The target is the flagellar secretion chaperone FliS, from Gammaproteobacteria.

Target sequence: MSTSVIVNTHTETTTHHNPETITPYQVITLLLDGALERIDQAINHLSDGDIDEAAILVQKAVGIVGGLRESLNLSEGGEIADNLDALYEYIMSRLESISDDEPLIILAEVKNLLQEVYNGWDGISTSIK

Starting binder: MSKAELLKLVLQLALVINPEPLASFLKDFLEDDDDDDDDDEEEDIDKLVDDFKKEFKEWKELADKIDSSADSEEELEEALEKFLKQ

Predicted complex (target, then binder):
Amino acid sequence: MSTSVIVNTHTETTTHHNPETITPYQVITLLLDGALERIDQAINHLSDGDIDEAAILVQKAVGIVGGLRESLNLSEGGEIADNLDALYEYIMSRLESISDDEPLIILAEVKNLLQEVYNGWDGISTSIK
Amino acid sequence: MSKAELLKLVLQLALVINPEPLASFLKDFLEDDDDDDDDDEEEDIDKLVDDFKKEFKEWKELADKIDSSADSEEELEEALEKFLKQ
């Protein structure tokens, strides 16, 4: 059954692997959603005082953003690739300085930035369907 | 926005992404959620990654071809529909 949505966990009776196609934009939004979820979990752990668990989740989010950054085609992608590269670098720098000051403010800023990137790619993905 | 303008934007964005590093990271991401190295599961992930690389390469080749030679909205729409039907 190729019609099951992989990211929709509420369809619990069957998880279907769609071998037909996955677009590059869907891969990007999947990874961005993974980073956003880890940031949300880090915020929850900070609220509970679980600083060590929050730090682990922040580092996982840094890894995902780093992977997205490494996937940019800076030689052919023009200003869009350059702008995304700068944005991802800013996000990674903010997350890596999180222990210096006000971690919840930093996480909220990063969440908003990543959500905007997600919305841009997701809008493209839904527009070509 | 016209369908041709949307299609051109989509193809320009395909040039923003390198499929090889993205595919490699996608594999690591999927395996991190499941650290079981069962042969059957690992082969499924490897095939998904390979299919993604082939799909993206076709997207990039389409973008390059249209960028160098596209002069009508009909050609753009036909190329995209053919690509999506593969």

Every structure and every effect on binding described here comes from computation, not measurement.

## Variant 1: V10A+D51N+F52W

We mutate the binder's first and third helices. The starting design has no reliable placement on FliS, so the old residues have no known partners. The variant ranks about the same, and the start remains the running best.

In this model, A10 touches target I128 and hydrogen-bonds through its backbone to target Y25. N51 bonds to the backbone of target E20, while W52 lies against target I22, P24 and V27 and bonds to the backbone at T23 and P24. Plausible contacts alone do not guarantee a predicted gain.

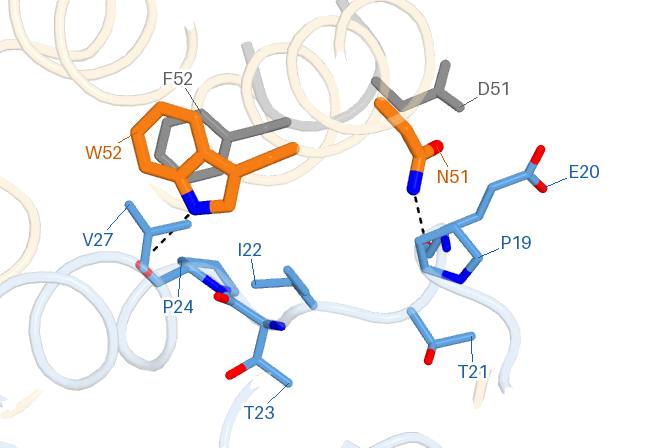
F52W and D51N near target E20, I22, P24 and V27, with old side chains gray, new ones orange and target residues blue. These views use one predicted model apiece and draw its polar contacts as dashes; some don't hold up in repeat predictions, and the text doesn't count them.

## Variant 2: L6I+F52M+Q86L

Next we alter two hydrophobic residues and the binder's C-terminal glutamine, all without known partners. Predicted affinity is essentially unchanged. The binder still has no dependable position, so there are no contacts to interpret.

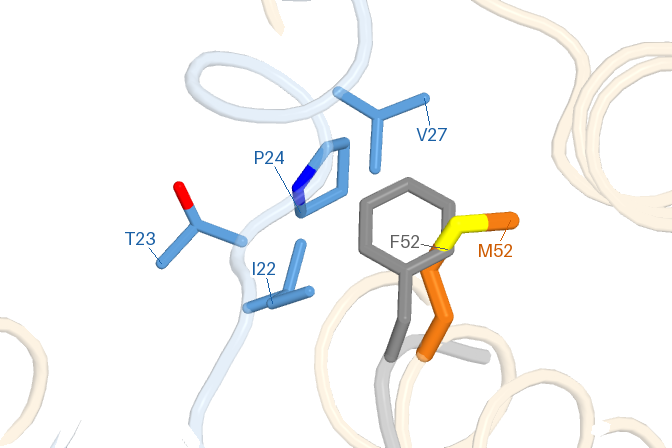
F52M with target I22, T23, P24 and V27.

## Variant 3: Q86T

Here the same terminal glutamine alone becomes a smaller polar residue. The calculation is indifferent: the docking remains uncertain, and we stay with the start.

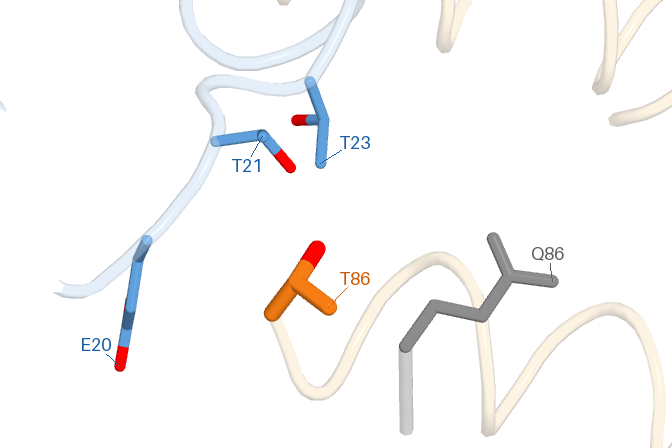
Q86T near target E20, T21 and T23, with the old binder overlaid on the new pose.

## Variant 4: L6M+L22S

Two leucines with no assigned partners change, in the binder's first and second helices. The pair is computed to be unfavorable, and we drop it. Serine gives up nonpolar surface, which might matter, but without a trustworthy complex we cannot locate the cause.

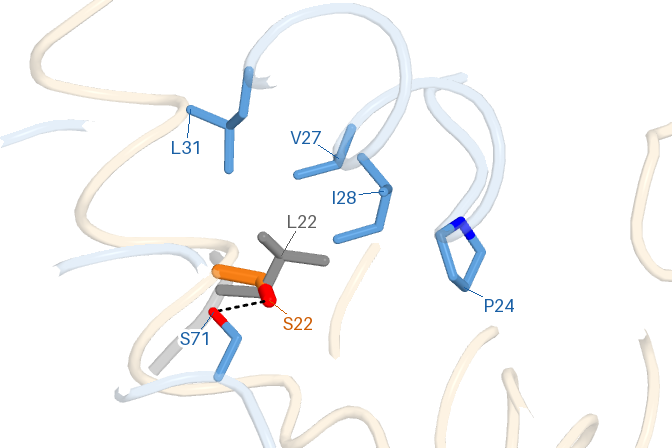
L22S with target V27, I28, L31 and S71.

## Variant 5: L6M+L15Q

Now L6M comes with a polar replacement for L15, another first-helix residue whose partners are unknown. The variant ranks level with the start, which we keep. M6 grazes target S127, while Q15 touches target E76 and hydrogen-bonds through its backbone to target N73, all without a computed benefit.

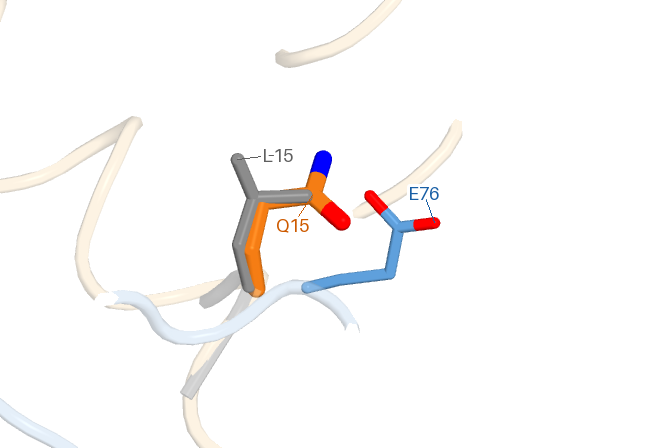
L15Q beside target E76.

## Variant 6: M1S+L15K

Still working from the unplaced start, we shorten the N-terminal residue and put a positive charge at position 15. Predicted affinity is higher, and this becomes the running best.

S1 has no lasting contact, and the backbone of K15 bonds to target N73. Glutamine made that bond too, so it hardly explains the gain. Lysine may suit the nearby acidic target E76, but no salt bridge appears, and we cannot separate the two mutations.

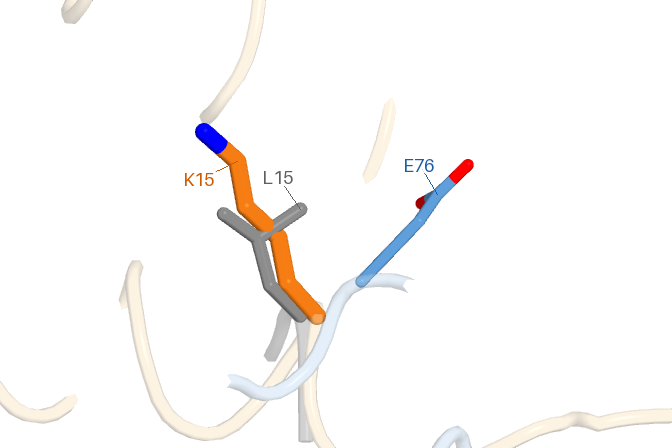
L15K beside target E76.

## Variant 7: D33E+F56Y

In the binder's second helix, D33 forms a salt bridge with target R38. In the third, F56 rests on target P24. We lengthen the acid and add a hydroxyl to the ring. The ranking hardly moves, and neither mutation is kept.

Both interactions survive, which may be why little changes. E33 also comes close to the like-charged target E37.

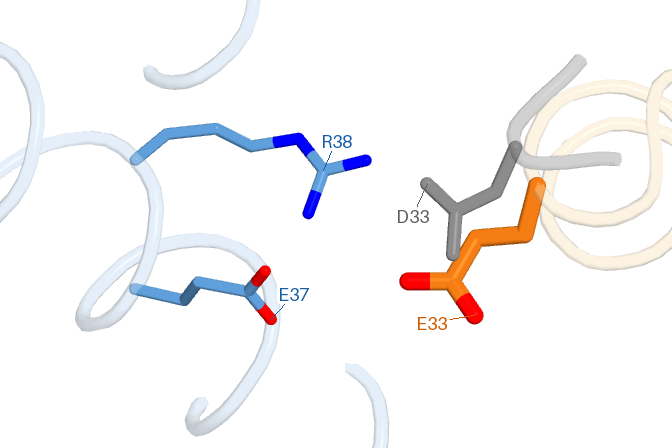
D33E with target E37 and R38.

## Variant 8: D44E

D44, in the binder's third helix, has no persistent contact with FliS. Lengthening it is computed to be neutral, so the running best stands. Glutamate finds no partner either, as we might expect for a conservative change outside the interface.

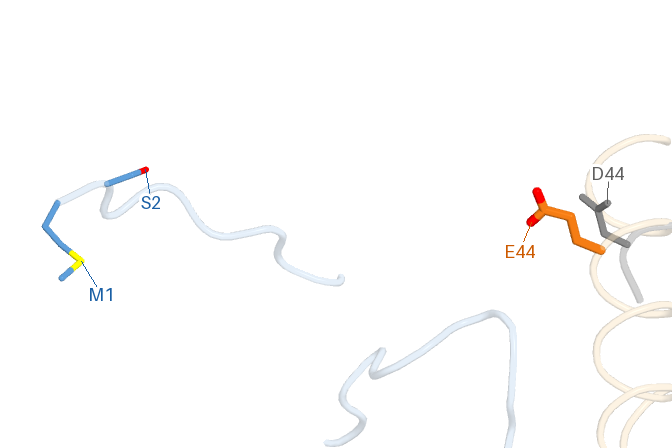
D44E with target M1 and S2.

## Variant 9: D51S+W59Y+K60R

All three mutations lie in the third helix. D51 brushes target I22, W59 sits against target P24 and Y25, and K60 only just reaches target E76. The calculation favors the combination, and we carry it forward.

S51 hydrogen-bonds to the backbone of target E20 and I22 and touches T21. Y59 retains the tryptophan's partners, and R60 forms a salt bridge with target E76. Elsewhere, the backbone of binder L22 gains a bond to target S71, while binder V16 loses target G77. Better-defined polar pairing probably helps, though no single mutation can take the credit.

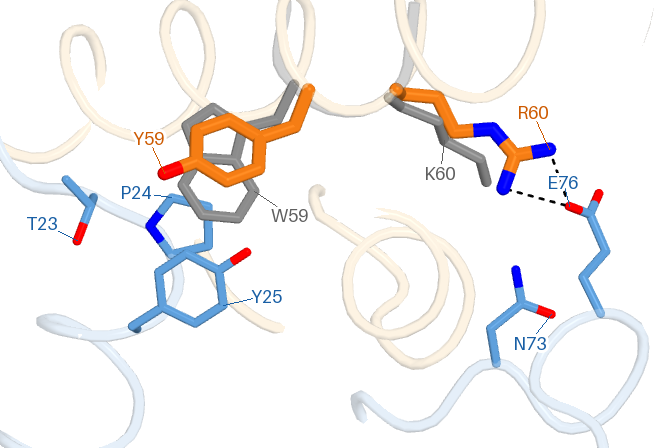
W59Y and K60R with target P24, Y25 and E76.

## Variant 10: D33E+Y59K+L84Y

Binder D33 pairs with target R38, Y59 covers target P24 and Y25, and L84, in the binder's fourth helix, touches target I128. With all three replaced, predicted affinity is lower, and we discard the variant.

E33 keeps its bridge but again approaches target E37, and Y84 still meets target I128. K59 loses steady contact, and binder S51 loses its bonds to the target backbone. Removing the ring from target P24 is a plausible cause, since tryptophan and tyrosine both held that contact.

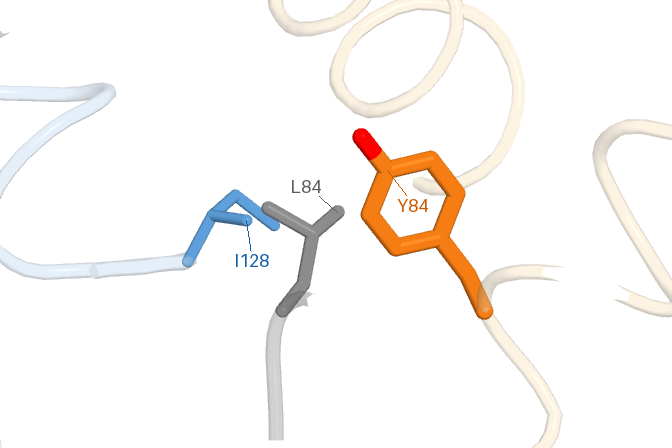
L84Y beside target I128, with the old binder overlaid on the new pose.

## Variant 11: I17V+E55D+K85Q

I17, in the loop after the binder's first helix, contacts target I28 and W121. E55 skims target I22, T23 and P24, and K85 has no regular partner. This variant ranks worse and is set aside.

V17 keeps target W121 but trades I28 for S71, D55 only grazes target I22, and Q85 remains unengaged. The bonds from binder L22 to target S71 and from binder S51 to target I22 disappear. The shorter side chains at 17 and 55 may fit less snugly.

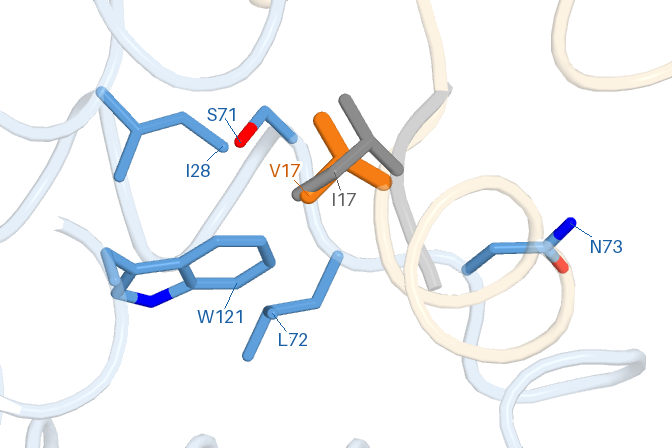
I17V with target I28, S71 and W121.

## Variant 12: Q12M+F25R

Q12, in the first helix, makes no stable contact, while F25, in the second, lies across target L31, G63, I64 and G67. The double mutation is computed to be favorable, giving us a new running best.

M12 reaches target I80 and W121, and R25 still contacts target L31, I64 and G67, presumably using its hydrocarbon stem. Binder F29 gains target L30, though binder L22 loses its bond to target S71. Methionine covering a hydrophobic patch is an attractive explanation, but arginine may contribute too.

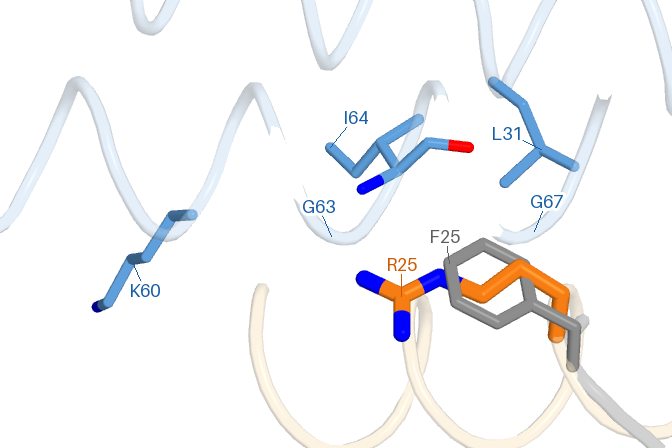
F25R with target L31, G63, I64 and G67.

## Variant 13: D33E

We return to binder D33, still bridged to target R38, and change it alone. The variant ranks better, and we keep E33.

The salt bridge persists, this model shows no close approach to target E37, and binder F29 now also touches target R38. The extra length may let both residues settle around the arginine. In variants 7 and 10, companion mutations or the different background may have hidden the benefit.

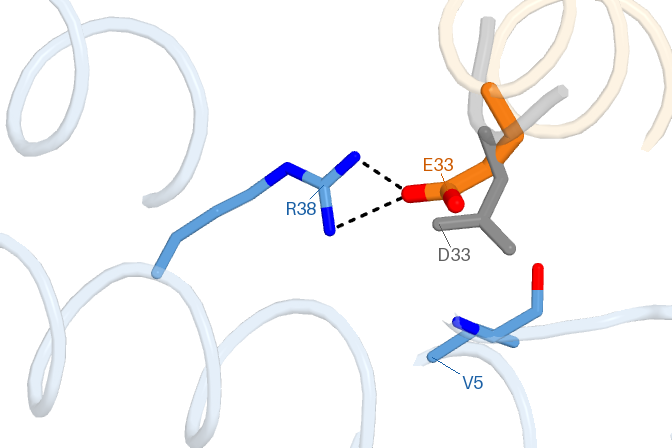
D33E beside target R38.

## Variant 14: V16L

At the end of the first helix, V16 touches target I80 and A81 and shares a backbone hydrogen bond with target N73. Leucine raises predicted affinity and joins the running best.

L16 preserves those interactions and extends to target L72, L84 and W121, while binder K15 gains contact with target E76. Since this mutation stands alone, we have good grounds to infer that leucine fills a hydrophobic pocket more completely than valine.

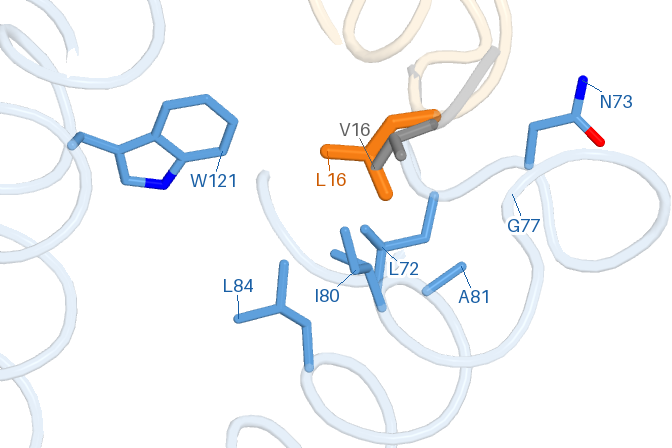
V16L among target L72, I80, A81, L84 and W121.

## Variant 15: L16S+N18T+L22N

L16 occupies that pocket. In the following loop, binder N18 bonds to the backbone of target S71 and L72 and touches N73, while binder L22 contacts target V27 and S71. The calculation strongly disfavors this set, and we reject it.

The binder no longer has a reliable placement. Making both leucines polar probably removes important hydrophobic anchoring, and threonine may also disturb the loop.

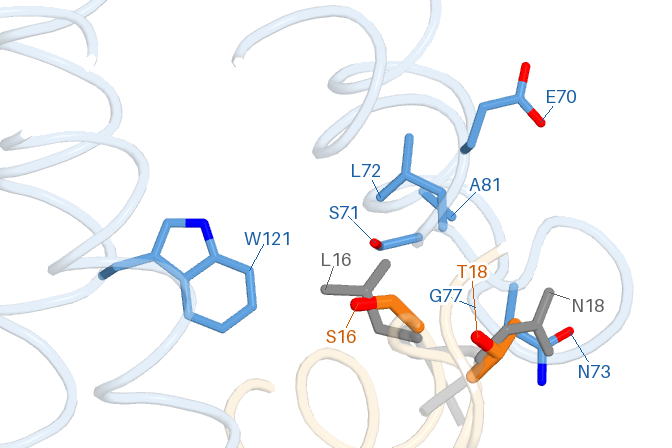
L16S and N18T with target S71, L72, N73 and W121.

## Variant 16: K15L+L16K

Now two neighbors swap identities. K15 touches target E76 and shares a backbone bond with target G77, and L16 sits in the pocket by target W121. Predicted affinity is far lower, so the running best is unchanged.

The composition is identical, yet the docking becomes uncertain. The likely problem is a charge aimed at a nonpolar pocket, with leucine moved beside an acid.

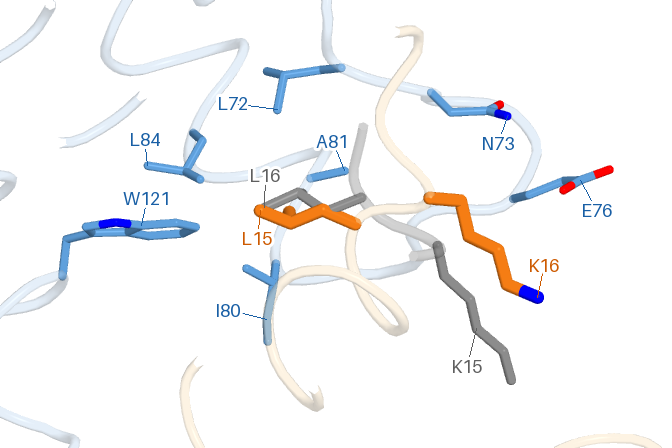
L16K and K15L with target E76, I80, L84 and W121.

## Variant 17: I17M+R60H

Binder I17 rests against target I28, and binder R60 forms the bridge to target E76. Their replacement ranks far worse and is not retained.

M17 shifts to target S71 and L72, and H60, shorter and mostly uncharged, has no steady partner. Binder N18 loses its bond to target L72, and binder P21 and R25 lose contacts too. Gains at binder L9, L22 and F52 apparently cannot compensate. Both the broken bridge and the rearranged loop could be responsible.

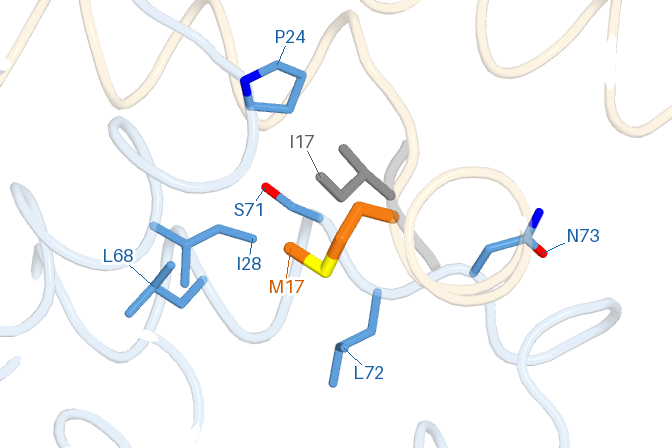
I17M with target I28, S71 and L72.

## Variant 18: L6R+L22M+D44E

Binder L6 lightly brushes target I128, L22 contacts target V27 and S71, and D44 has no partner. The calculation favors this variant, and it becomes the running best.

Neither R6 nor E44 engages the target steadily. M22 keeps the leucine's partners, adds target I28 and bonds through its backbone to target S71. Some contacts fade, including binder L16 with target L84. Flexible methionine may fit this surface better, and D44E was neutral earlier, but we cannot exclude a role for either companion.

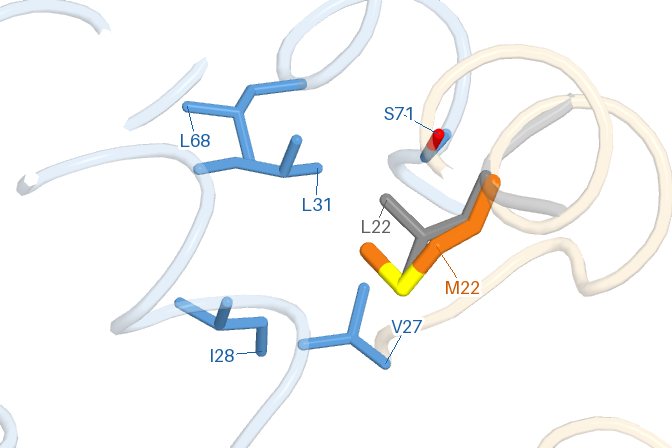
L22M with target V27, I28 and S71.

## What FliS asks of a binder

Variant 18 is the overall best, ranking far better than the start, with a confidently predicted interface. It carries M1S+L6R+Q12M+L15K+V16L+L22M+F25R+D33E+D44E+D51S+W59Y+K60R.

Final binder: SSKAERLKLVLMLAKLINPEPMASRLKDFLEDEDDDDDDDEEEEIDKLVDSFKKEFKEYRELADKIDSSADSEEELEEALEKFLKQ

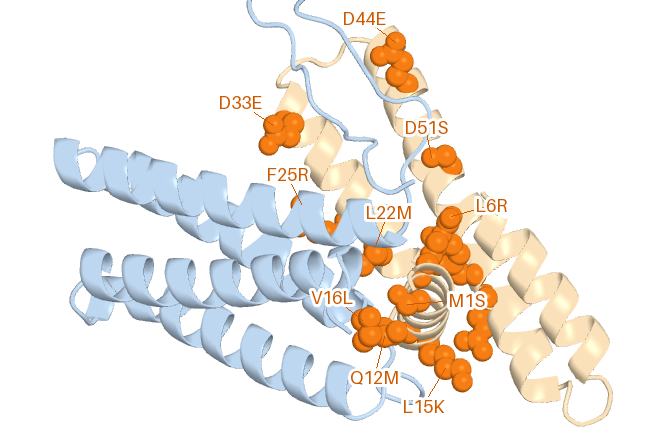
The whole final complex, with the target pale blue, the binder pale orange and side chains that differ from the start as orange spheres.

The predictions favor hydrophobic side chains around target W121: leucine at binder 16, also reaching target L72, I80 and A81, supported by M12 and L13. Binder I17 and M22 cover target I28, F29 lies on target L30, L31 and I64, and the rings of F52, F56 and Y59 gather around target P24. Position 25 accommodates a long arginine across target L31, G63, I64 and G67.

Polar interactions complete the modelled interface. Binder K15, L16 and N18 make backbone hydrogen bonds along the target stretch from S71 to G77, and a small serine at 51 bonds to the backbone of target I22. The favored charges are acids at binder 32 and 33 facing target R38, although E33 ends up near target E37, and arginine at 60 facing target E76.

The calculations argue against polar or charged residues at 16, and against small polar ones at 22. They also discourage replacing I17, the ring at 59 or R60. All these warnings come from combined mutations, so the evidence is cleanest for the two isolated predicted gains, leucine at 16 and glutamate at 33.